Researcher: A lone arginine sits among the mostly hydrophobic strand residues of this site, with helices and a loop alongside. The target is an antibiotic biosynthesis monooxygenase from Burkholderiales, and the binder is a nanobody, numbered sequentially rather than by an antibody scheme.

Target: MPNASASDPAAPVFRVDKFVVPAEALPEVIAQIKRVHTILEKVPGCLRRRVLSQTGGAGEFNVINYIEWASADAIAAAVQLVQQQFEHEGFDPAAFMKQLGVRADMGFYSEV

Starting binder: QVQLVESGGGSVQAGGSLRLSCAASGRTISDLVFAWFRQAPGKERENVAVILTAFGITYYAESVKGRFTISRDNAKNTVYLQMNSLKPEDTAVYYCAAALDMGYSWNFDRGYDYWGQGTQVTVSS

In silico complex, binder last:
């Protein structure tokens, strides 16, 4: 039997970033995620954006960035815009997270 | 632990082509973001191209757009940089870089955890 494609470029894609954020860094990290969401709301195909705070459970991740994309093509446009803005500001997300002691688990998901 | 080995560098006349390879070991490339960087003598290292391997989404520096193509072969666990219409200003050491985790800082070398040793590309006029 032929295998299905690993991904359908027209299928919805979900970006889920999970963070371990020290308590003193929470306001600054959440504010930065929301700044990125402001950029993303201008991108056609960015369907939904959520910043989530842990309210229960034993998991170590206390902040989640959640983004729904209509397709992989929409993500490409977003990458251009976000990278251009970060370059203009001299903002380095990796340095930001390191300075604040943030650990991250970032990924793309498809509905099954 | 990811290790990256570049190959395919060399000398070529202006207008020529080269293909660089970056063989990865220790992790499936679909888990990684890859980039090519280059550093010319006396200049700062600069991003050339990025690929989010899971979706094949690419980004290119303006100076190479339309001439260079980044791609991957999951079966060989390898990322490529096809360089066409080469110019003397493309002369540099080219580095492959990879990251597990990078919230949109893909064009900054600080955002990459793993680096190859570099391969020299020389383009003569």
């Amino acid at each position: 039997m032929p295998n299905a494609s690993a991904s359908d470029p027209a299928a919805p894609v979900f970006r889920v970033d999970k963070f371990v954020v020290p308590a003193e860094a929470l306001p600054e990290v959440i504010a930065q995620i929301k700044r990125v969401h402001t950029i993303l709301e201008k991108v056609p195909g960015c369907l939904r954006r959520r910043v989530l705070s842990q309210t229960g459970g034993a998991g170590e991740f206390n902040v989640i960035n959640y983004i729904e994309w209509a397709s992989a093509d929409a993500i490409a446009a977003a990458v251009q815009l976000v990278q251009q803005q970060f370059e203009h500001e001299g903002f380095d997300p990796a340095a930001f997270m390191k300075q604040l002691g943030v650990r991250a688990d970032m990924g793309f998901y498809s509905e099954v | 632990q990811v290790q990256l080995v570049e190959s395919g560098g060399g000398s070529v006349q202006a207008g020529g082509s080269l293909r660089l390879s970056c063989a990865a070991s220790g992790r499936t490339i679909s888990d990684l973001v890859f980039a090519w960087f280059r550093q010319a003598p006396g200049k700062e290292r600069e991003n050339v191209a990025v690929i989010l391997t899971a979706f094949g989404i690419t980004y290119y520096a303006e100076s190479v757009k339309g001439r260079f193509t980044i791609s991957r072969d999951n079966a060989k666990n390898t990322v490529y940089l096809q360089m066409n219409s080469l110019k003397p200003e493309d002369t540099a050491v080219y580095y492959c870089a990879a990251a597990l985790d990078m919230g949109y800082s893909w064009n900054f070398d600080r955002g990459y955890d793993y680096w190859g040793q570099g391969t020299q590309v020389t383009v003569s006029s």

Modeller: All the structures and binding outcomes here are computer predictions, not measurements. Initially, the binder's CDR2 (mutated here at positions 52 to 59) lies against the target's Val13, Phe108 and the helix around Ala76. CDR3 (positions 101 to 111) reaches the target's Met106, Val79, Phe86, Glu87 and Asp92.

Researcher: If the binder carries L52I/W106Y/F108Q/R110S, does it bind more strongly?

Modeller: Yes, it is predicted to, and this becomes the working design. Tyr106 keeps tryptophan's contact with the target's Val79 and adds a backbone hydrogen bond to Gln83. Gln108 leaves the target's Glu87 to bond with the Phe91 backbone, Ser110 replaces a salt bridge to Asp92 with a hydrogen bond, and Ile52 loosens against Phe108. Neutral polar groups may suit that target loop, but no mutation is isolated.

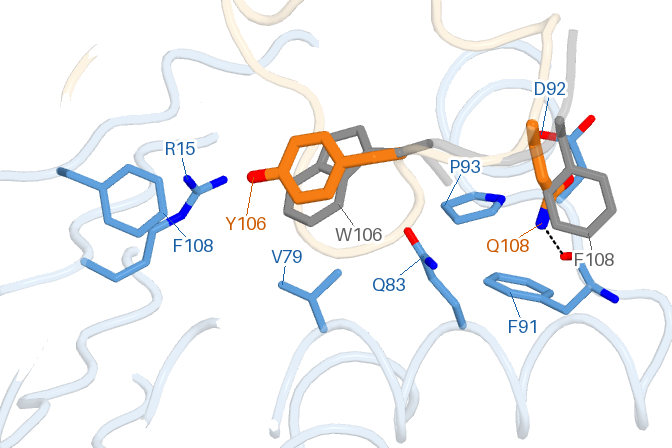
W106Y and F108Q near the target's Val79, Gln83 and Phe91, with old side chains gray, new ones orange and target residues blue. Only one of the repeated predictions is pictured each time, with dashes for its possible hydrogen bonds; the discussion ignores those that don't recur across predictions.

Researcher: How does I52F/Y59I/Q108G/G111A change predicted affinity?

Modeller: It falls. Phe52 and Ile59 both touch the target's Val79, but Tyr59's hydrogen bond to the Ala76 backbone goes, as does Gln108's hold on the target loop. Ala111, like glycine, only grazes the target. The added packing apparently cannot repay the lost bonds.

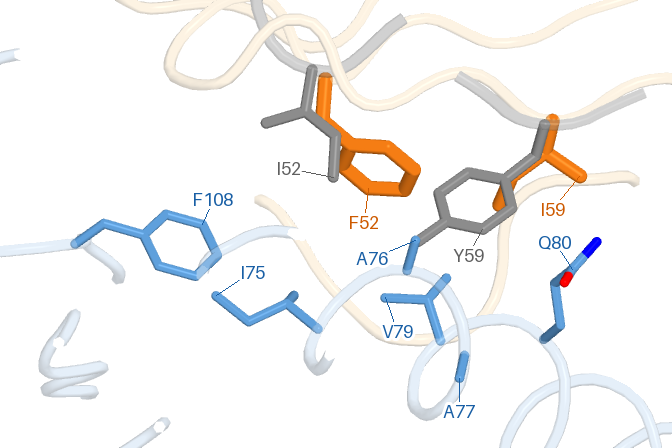
Y59I and I52F near the target's Ala76, Val79 and Gln80.

Researcher: What happens in the N107R/Q108F/S110E variant?

Modeller: Binding likely goes down. Arg107 turns a hydrogen bond with the target's Glu87 into a salt bridge, but the binder's Phe108 cannot bond to the Phe91 backbone as glutamine does. Glu110 also brings negative charge beside the target's Asp92, where repulsion is plausible.

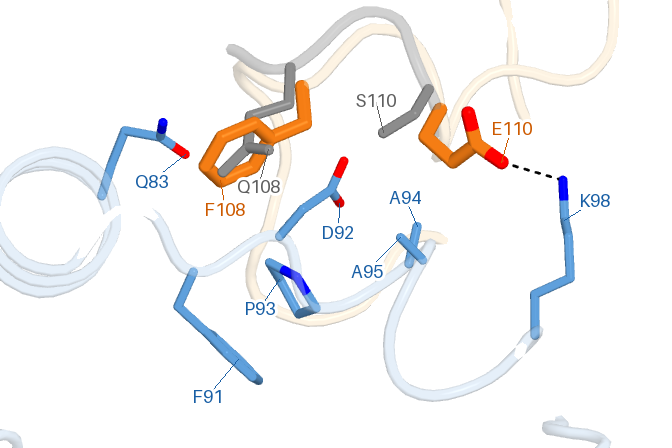
Q108F and S110E near the target's Phe91, Asp92 and Pro93.

Researcher: Would Y104F/S105F/Y106M strengthen binding?

Modeller: No, it is expected to weaken. Phe104 reaches more of the target's hydrophobic residues, including Trp69 and Ile75, and Phe105 lies against Val82 and Phe86. But Met106 loses tyrosine's contacts with the target's Val79 and Gln83, which may outweigh that.

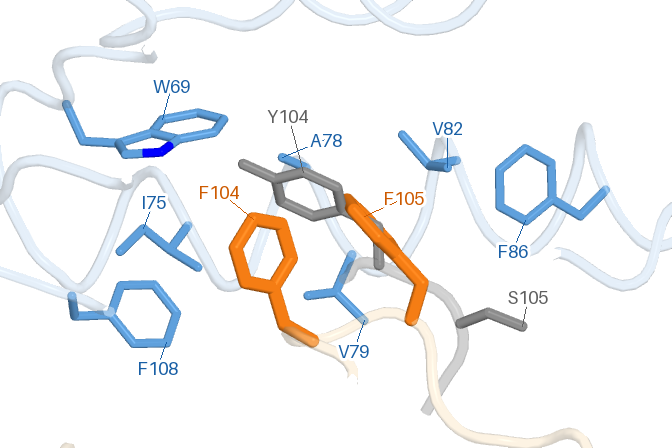
Y104F and S105F near the target's Trp69, Val82 and Phe86.

Researcher: Describe the effect of A54V/M102N/Y106R/Q108F.

Modeller: Predicted affinity holds about steady, and the working design stays. Arg106 gives up tyrosine's contacts and just brushes the target's Gln83. Meanwhile Asn102 gains a backbone bond to the target's Arg15, and the binder's Phe108 trades a hydrogen bond for packing from Phe86 to Asp92. Position 54 stays out of contact. Gains and losses may cancel.

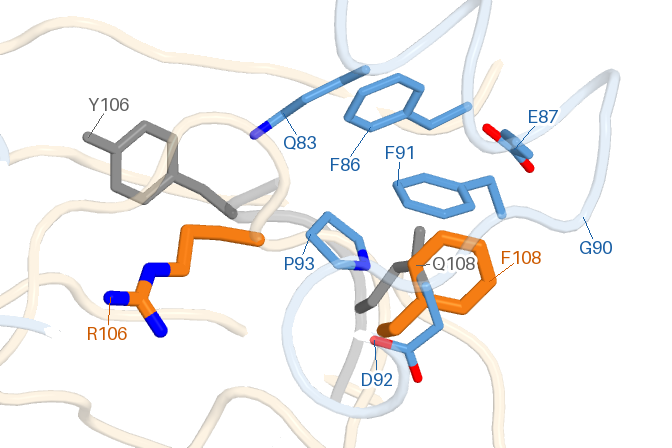
Q108F and Y106R near the target's Gln83, Phe86 and Phe91.

Researcher: What happens with I57P?

Modeller: Binding likely drops sharply, with no reliable pose predicted. Ile57 rests on the target's helical Ile75 and Ala76. Proline has less reach and constrains the backbone, so it may distort CDR2.

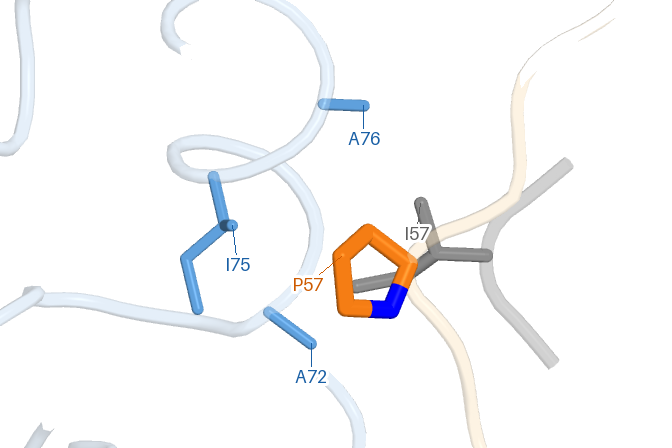
I57P beside the target's Ala72, Ile75 and Ala76.

Researcher: Would D101G make binding stronger?

Modeller: No, it is predicted to weaken. Asp101 forms a salt bridge with the target's Arg15 and packs against Met106, and glycine does neither. The binder's Tyr104 finds hydrogen bonds to Asp17 and Asn65, seemingly too little compensation in this setting.

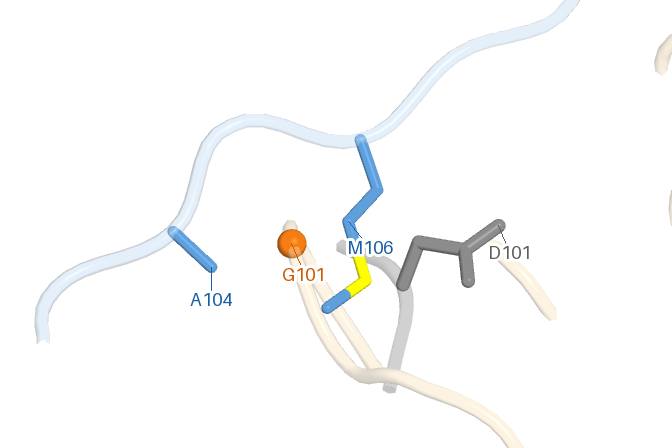
D101G near the target's Ala104 and Met106, with the old binder laid onto the new pose.

Researcher: How does F55Y/D101W/G103L/S110M affect predicted affinity?

Modeller: It falls steeply, and no dependable complex emerges. The variant puts a hydroxyl where Phe55 meets the target's Val13 and Phe108, adds bulk near Arg15, and removes Ser110's bond to Asp92. Any of these could be responsible.

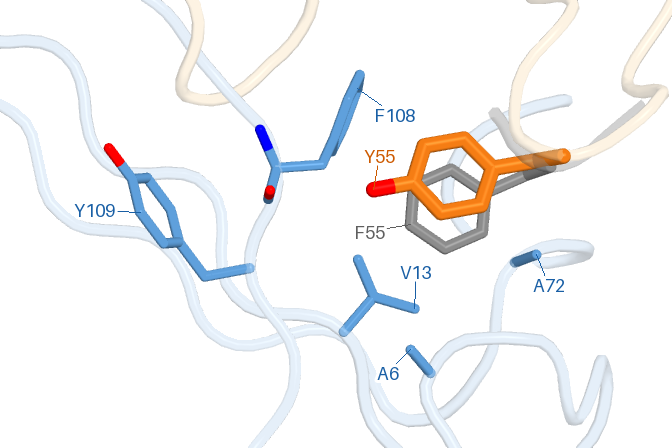
F55Y near the target's Val13 and Phe108, with the variant laid onto the earlier pose.

Researcher: And the Y106F variant?

Modeller: Binding likely goes down. The ring still meets the target's Val79, but the backbone bond to Gln83 disappears, along with Ser105's contact with the target's Phe86. Only a hydroxyl is removed, so I infer that it helps position CDR3.

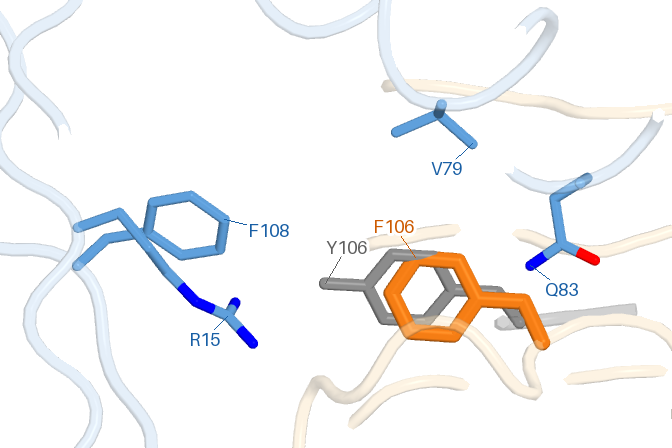
Y106F among the target's Arg15, Val79 and Gln83.

Researcher: Would the binder hold more tightly with F55L?

Modeller: Yes, in the prediction, so this is the new working design. Leucine keeps phenylalanine's contacts with the target's Val13 and Phe108 and adds Ile75, while the binder's Tyr59 settles against Gln80. A smaller, branched side chain seems to fit this hydrophobic patch better.

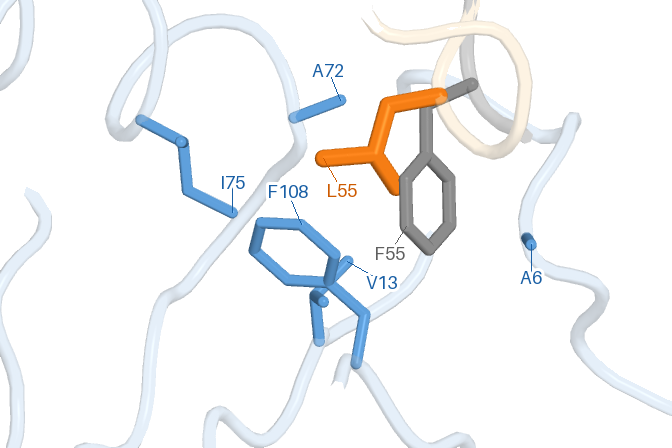
F55L among the target's Val13, Ile75 and Phe108.

Researcher: What does I57T/S105I/Y106V do to predicted affinity?

Modeller: It drops a long way, leaving no trustworthy pose. Threonine brings polarity to Ile57's seat on the target's Ala72, Ile75 and Ala76. Two beta-branched residues also replace Ser105 and Tyr106, which meet the target's Phe86 and Val79, and might strain CDR3.

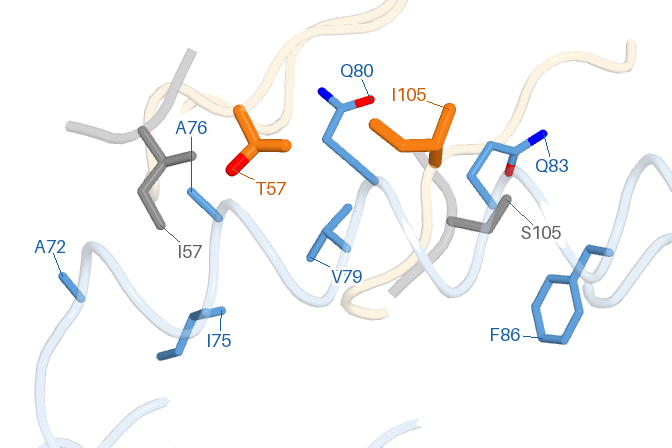
I57T and S105I along the target's Ile75, Ala76 and Phe86.

Researcher: What happens to binding with Y59F/D101E/N107P/S110A?

Modeller: It likely decreases. Phe59 still touches the target's Gln80, and Glu101 preserves the Arg15 salt bridge. However, Pro107 loses asparagine's bonds to the target's Gln83 and Glu87, and Ala110 loses the bond to Asp92. Those are the likelier costs.

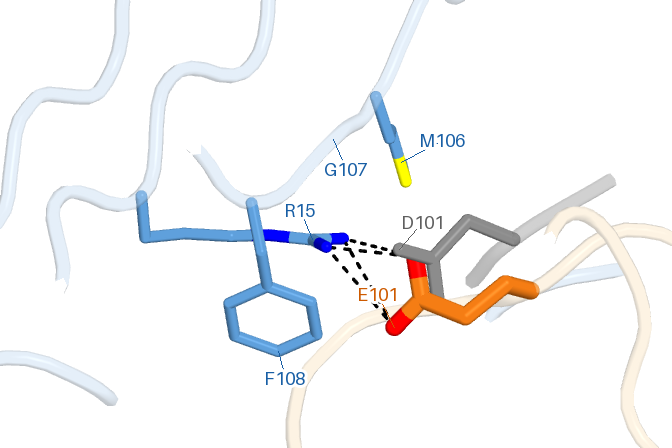
D101E near the target's Arg15, Met106 and Phe108.

Researcher: Would L55F/D101W/S105G tighten binding?

Modeller: No, it is predicted to weaken greatly. Phe55 restores the less favored ring, Trp101 packs against the target's Arg15 without a salt bridge, and Gly105 loses the Phe86 contact. Plenty of packing remains, so the contacts don't explain so large a drop.

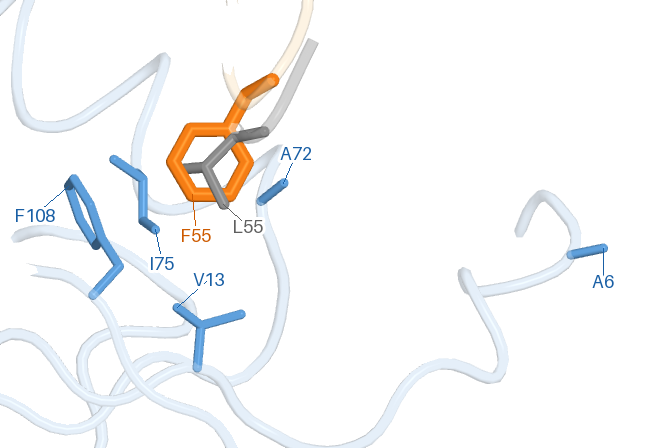
L55F among the target's Val13, Ala72, Ile75 and Phe108.

Researcher: Describe the change with L55Y/D101T/G103R/S105I.

Modeller: Predicted affinity falls heavily, without a credible pose. Tyr55 may crowd leucine's patch, and Ile105 adds bulk where serine meets the target's Phe86. Removing Asp101 while adding Arg103 could also turn attraction to the target's Arg15 into repulsion.

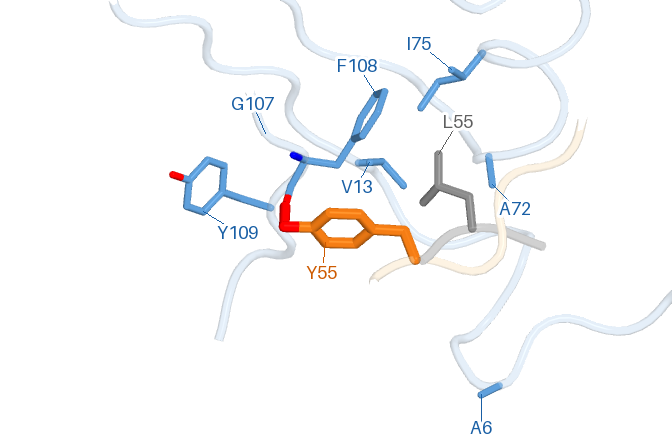
L55Y near the target's Val13, Ile75 and Phe108.

Researcher: What about the M102G variant?

Modeller: Binding likely stays put, so the working design is unchanged. The backbone bond to the target's Arg15 passes from binder position 102 to Gly103, and Tyr104 swaps the target's Val82 for Phe19. The methionine side chain looks dispensable.

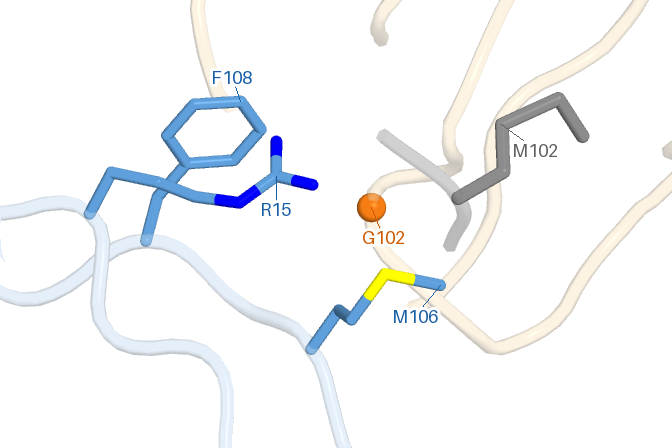
M102G near the target's Arg15 and Met106, with the old binder laid onto the new pose.

Researcher: Would L55N/Y104F/Y106F improve binding?

Modeller: No, it is predicted to be far weaker, with no convincing pose. Asn55 puts an amide in a hydrophobic patch, Phe104 cannot make tyrosine's hydrogen bond to the target's Trp69, and Y106F is already unfavorable alone. Their shares cannot be separated.

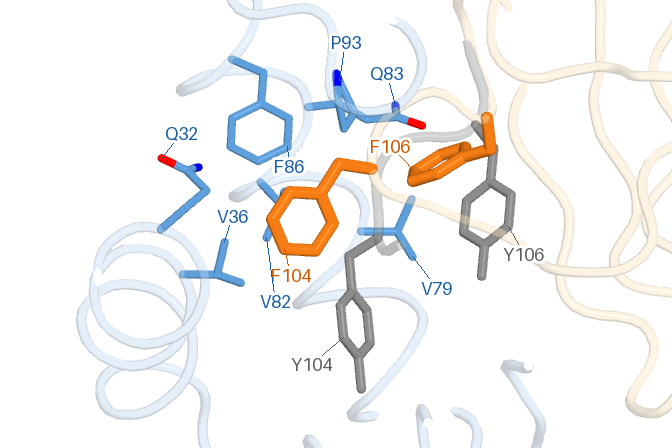
Y104F and Y106F near the target's Val79, Val82 and Gln83, with the variant laid onto the earlier pose.

Researcher: How does predicted affinity respond to L32Y/D101G/M102G?

Modeller: It rises, and all three mutations enter the working design. The salt bridge goes, but Gly102 bonds backbone to backbone with the target's Met106, while Gly103 takes over the bond to Arg15. Neither glycine helps alone, so together they may let CDR3 lie against the strand. Position 32, in CDR1, has no lasting target contact before or after, though an indirect contribution is possible.

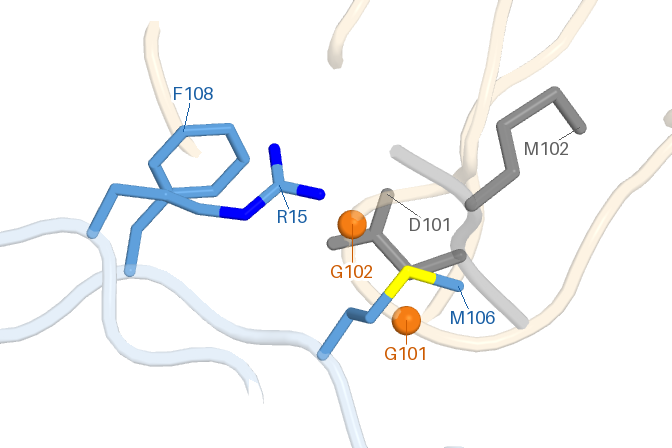
M102G and D101G near the target's Arg15 and Met106, with the old binder laid onto the new pose.

Researcher: What happens with L55N/Y104W/S105N/Y106E?

Modeller: Binding likely plummets, and no pose is reliable. Asn55 again replaces a hydrophobic contact. Trp104 may overfill tyrosine's place among the target's Phe19, Pro93 and Met97, and Asn105 enlarges the residue against Pro93. Glu106 removes a tyrosine that now bonds to the target's Arg15 as well as Gln83.

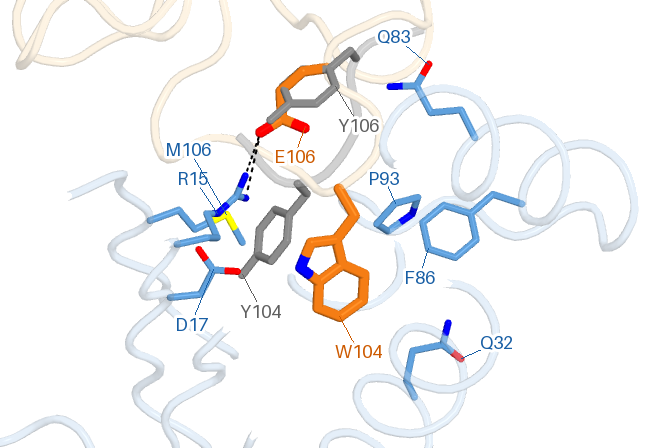
Y104W and Y106E near the target's Arg15, Gln83 and Pro93.

Researcher: Which design comes out best overall?

Modeller: The one carrying L32Y/L52I/F55L/D101G/M102G/W106Y/F108Q/R110S, with a confidently modelled interface and far better predicted binding than the start.

Final binder: QVQLVESGGGSVQAGGSLRLSCAASGRTISDYVFAWFRQAPGKERENVAVIITALGITYYAESVKGRFTISRDNAKNTVYLQMNSLKPEDTAVYYCAAALGGGYSYNQDSGYDYWGQGTQVTVSS

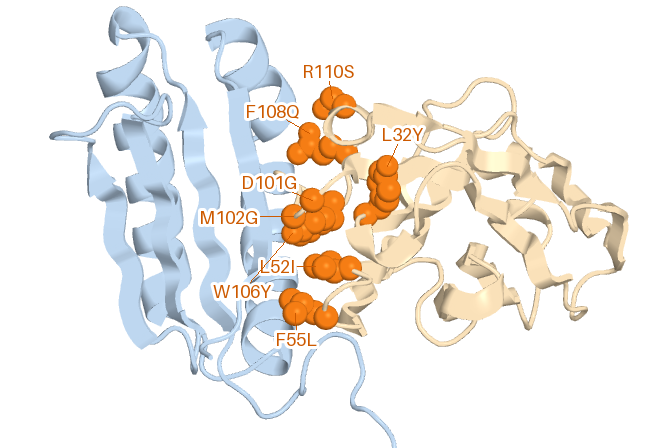
The final complex, with the target pale blue, the binder pale orange and side chains that differ from the start as orange spheres.

Researcher: So what does this target want from a binder?

Modeller: The predictions favor aliphatic side chains in CDR2: Leu55 against the target's Val13, Ile75 and Phe108, and Ile57 along the helix. In CDR3 they favor glycines at 101 to 103, whose stretch of backbone meets the target's Met106 and Arg15. Tyr104 packs among the target's Phe19, Pro93 and Met97, and Tyr106, hydroxyl included, spans Arg15, Val79 and Gln83. Neutral polar residues complete the interface, with Asn107 bonding to the target's Gln83 and Glu87, Gln108 to the Phe91 backbone, and Ser110 to Asp92.

Single mutations argue against proline at binder position 57, phenylalanine at 55 or 106, and D101G on its own. Combined mutations suggest, less firmly, avoiding polar residues at 55, bulk at 101 or 103, and negative charge beside the target's Asp92.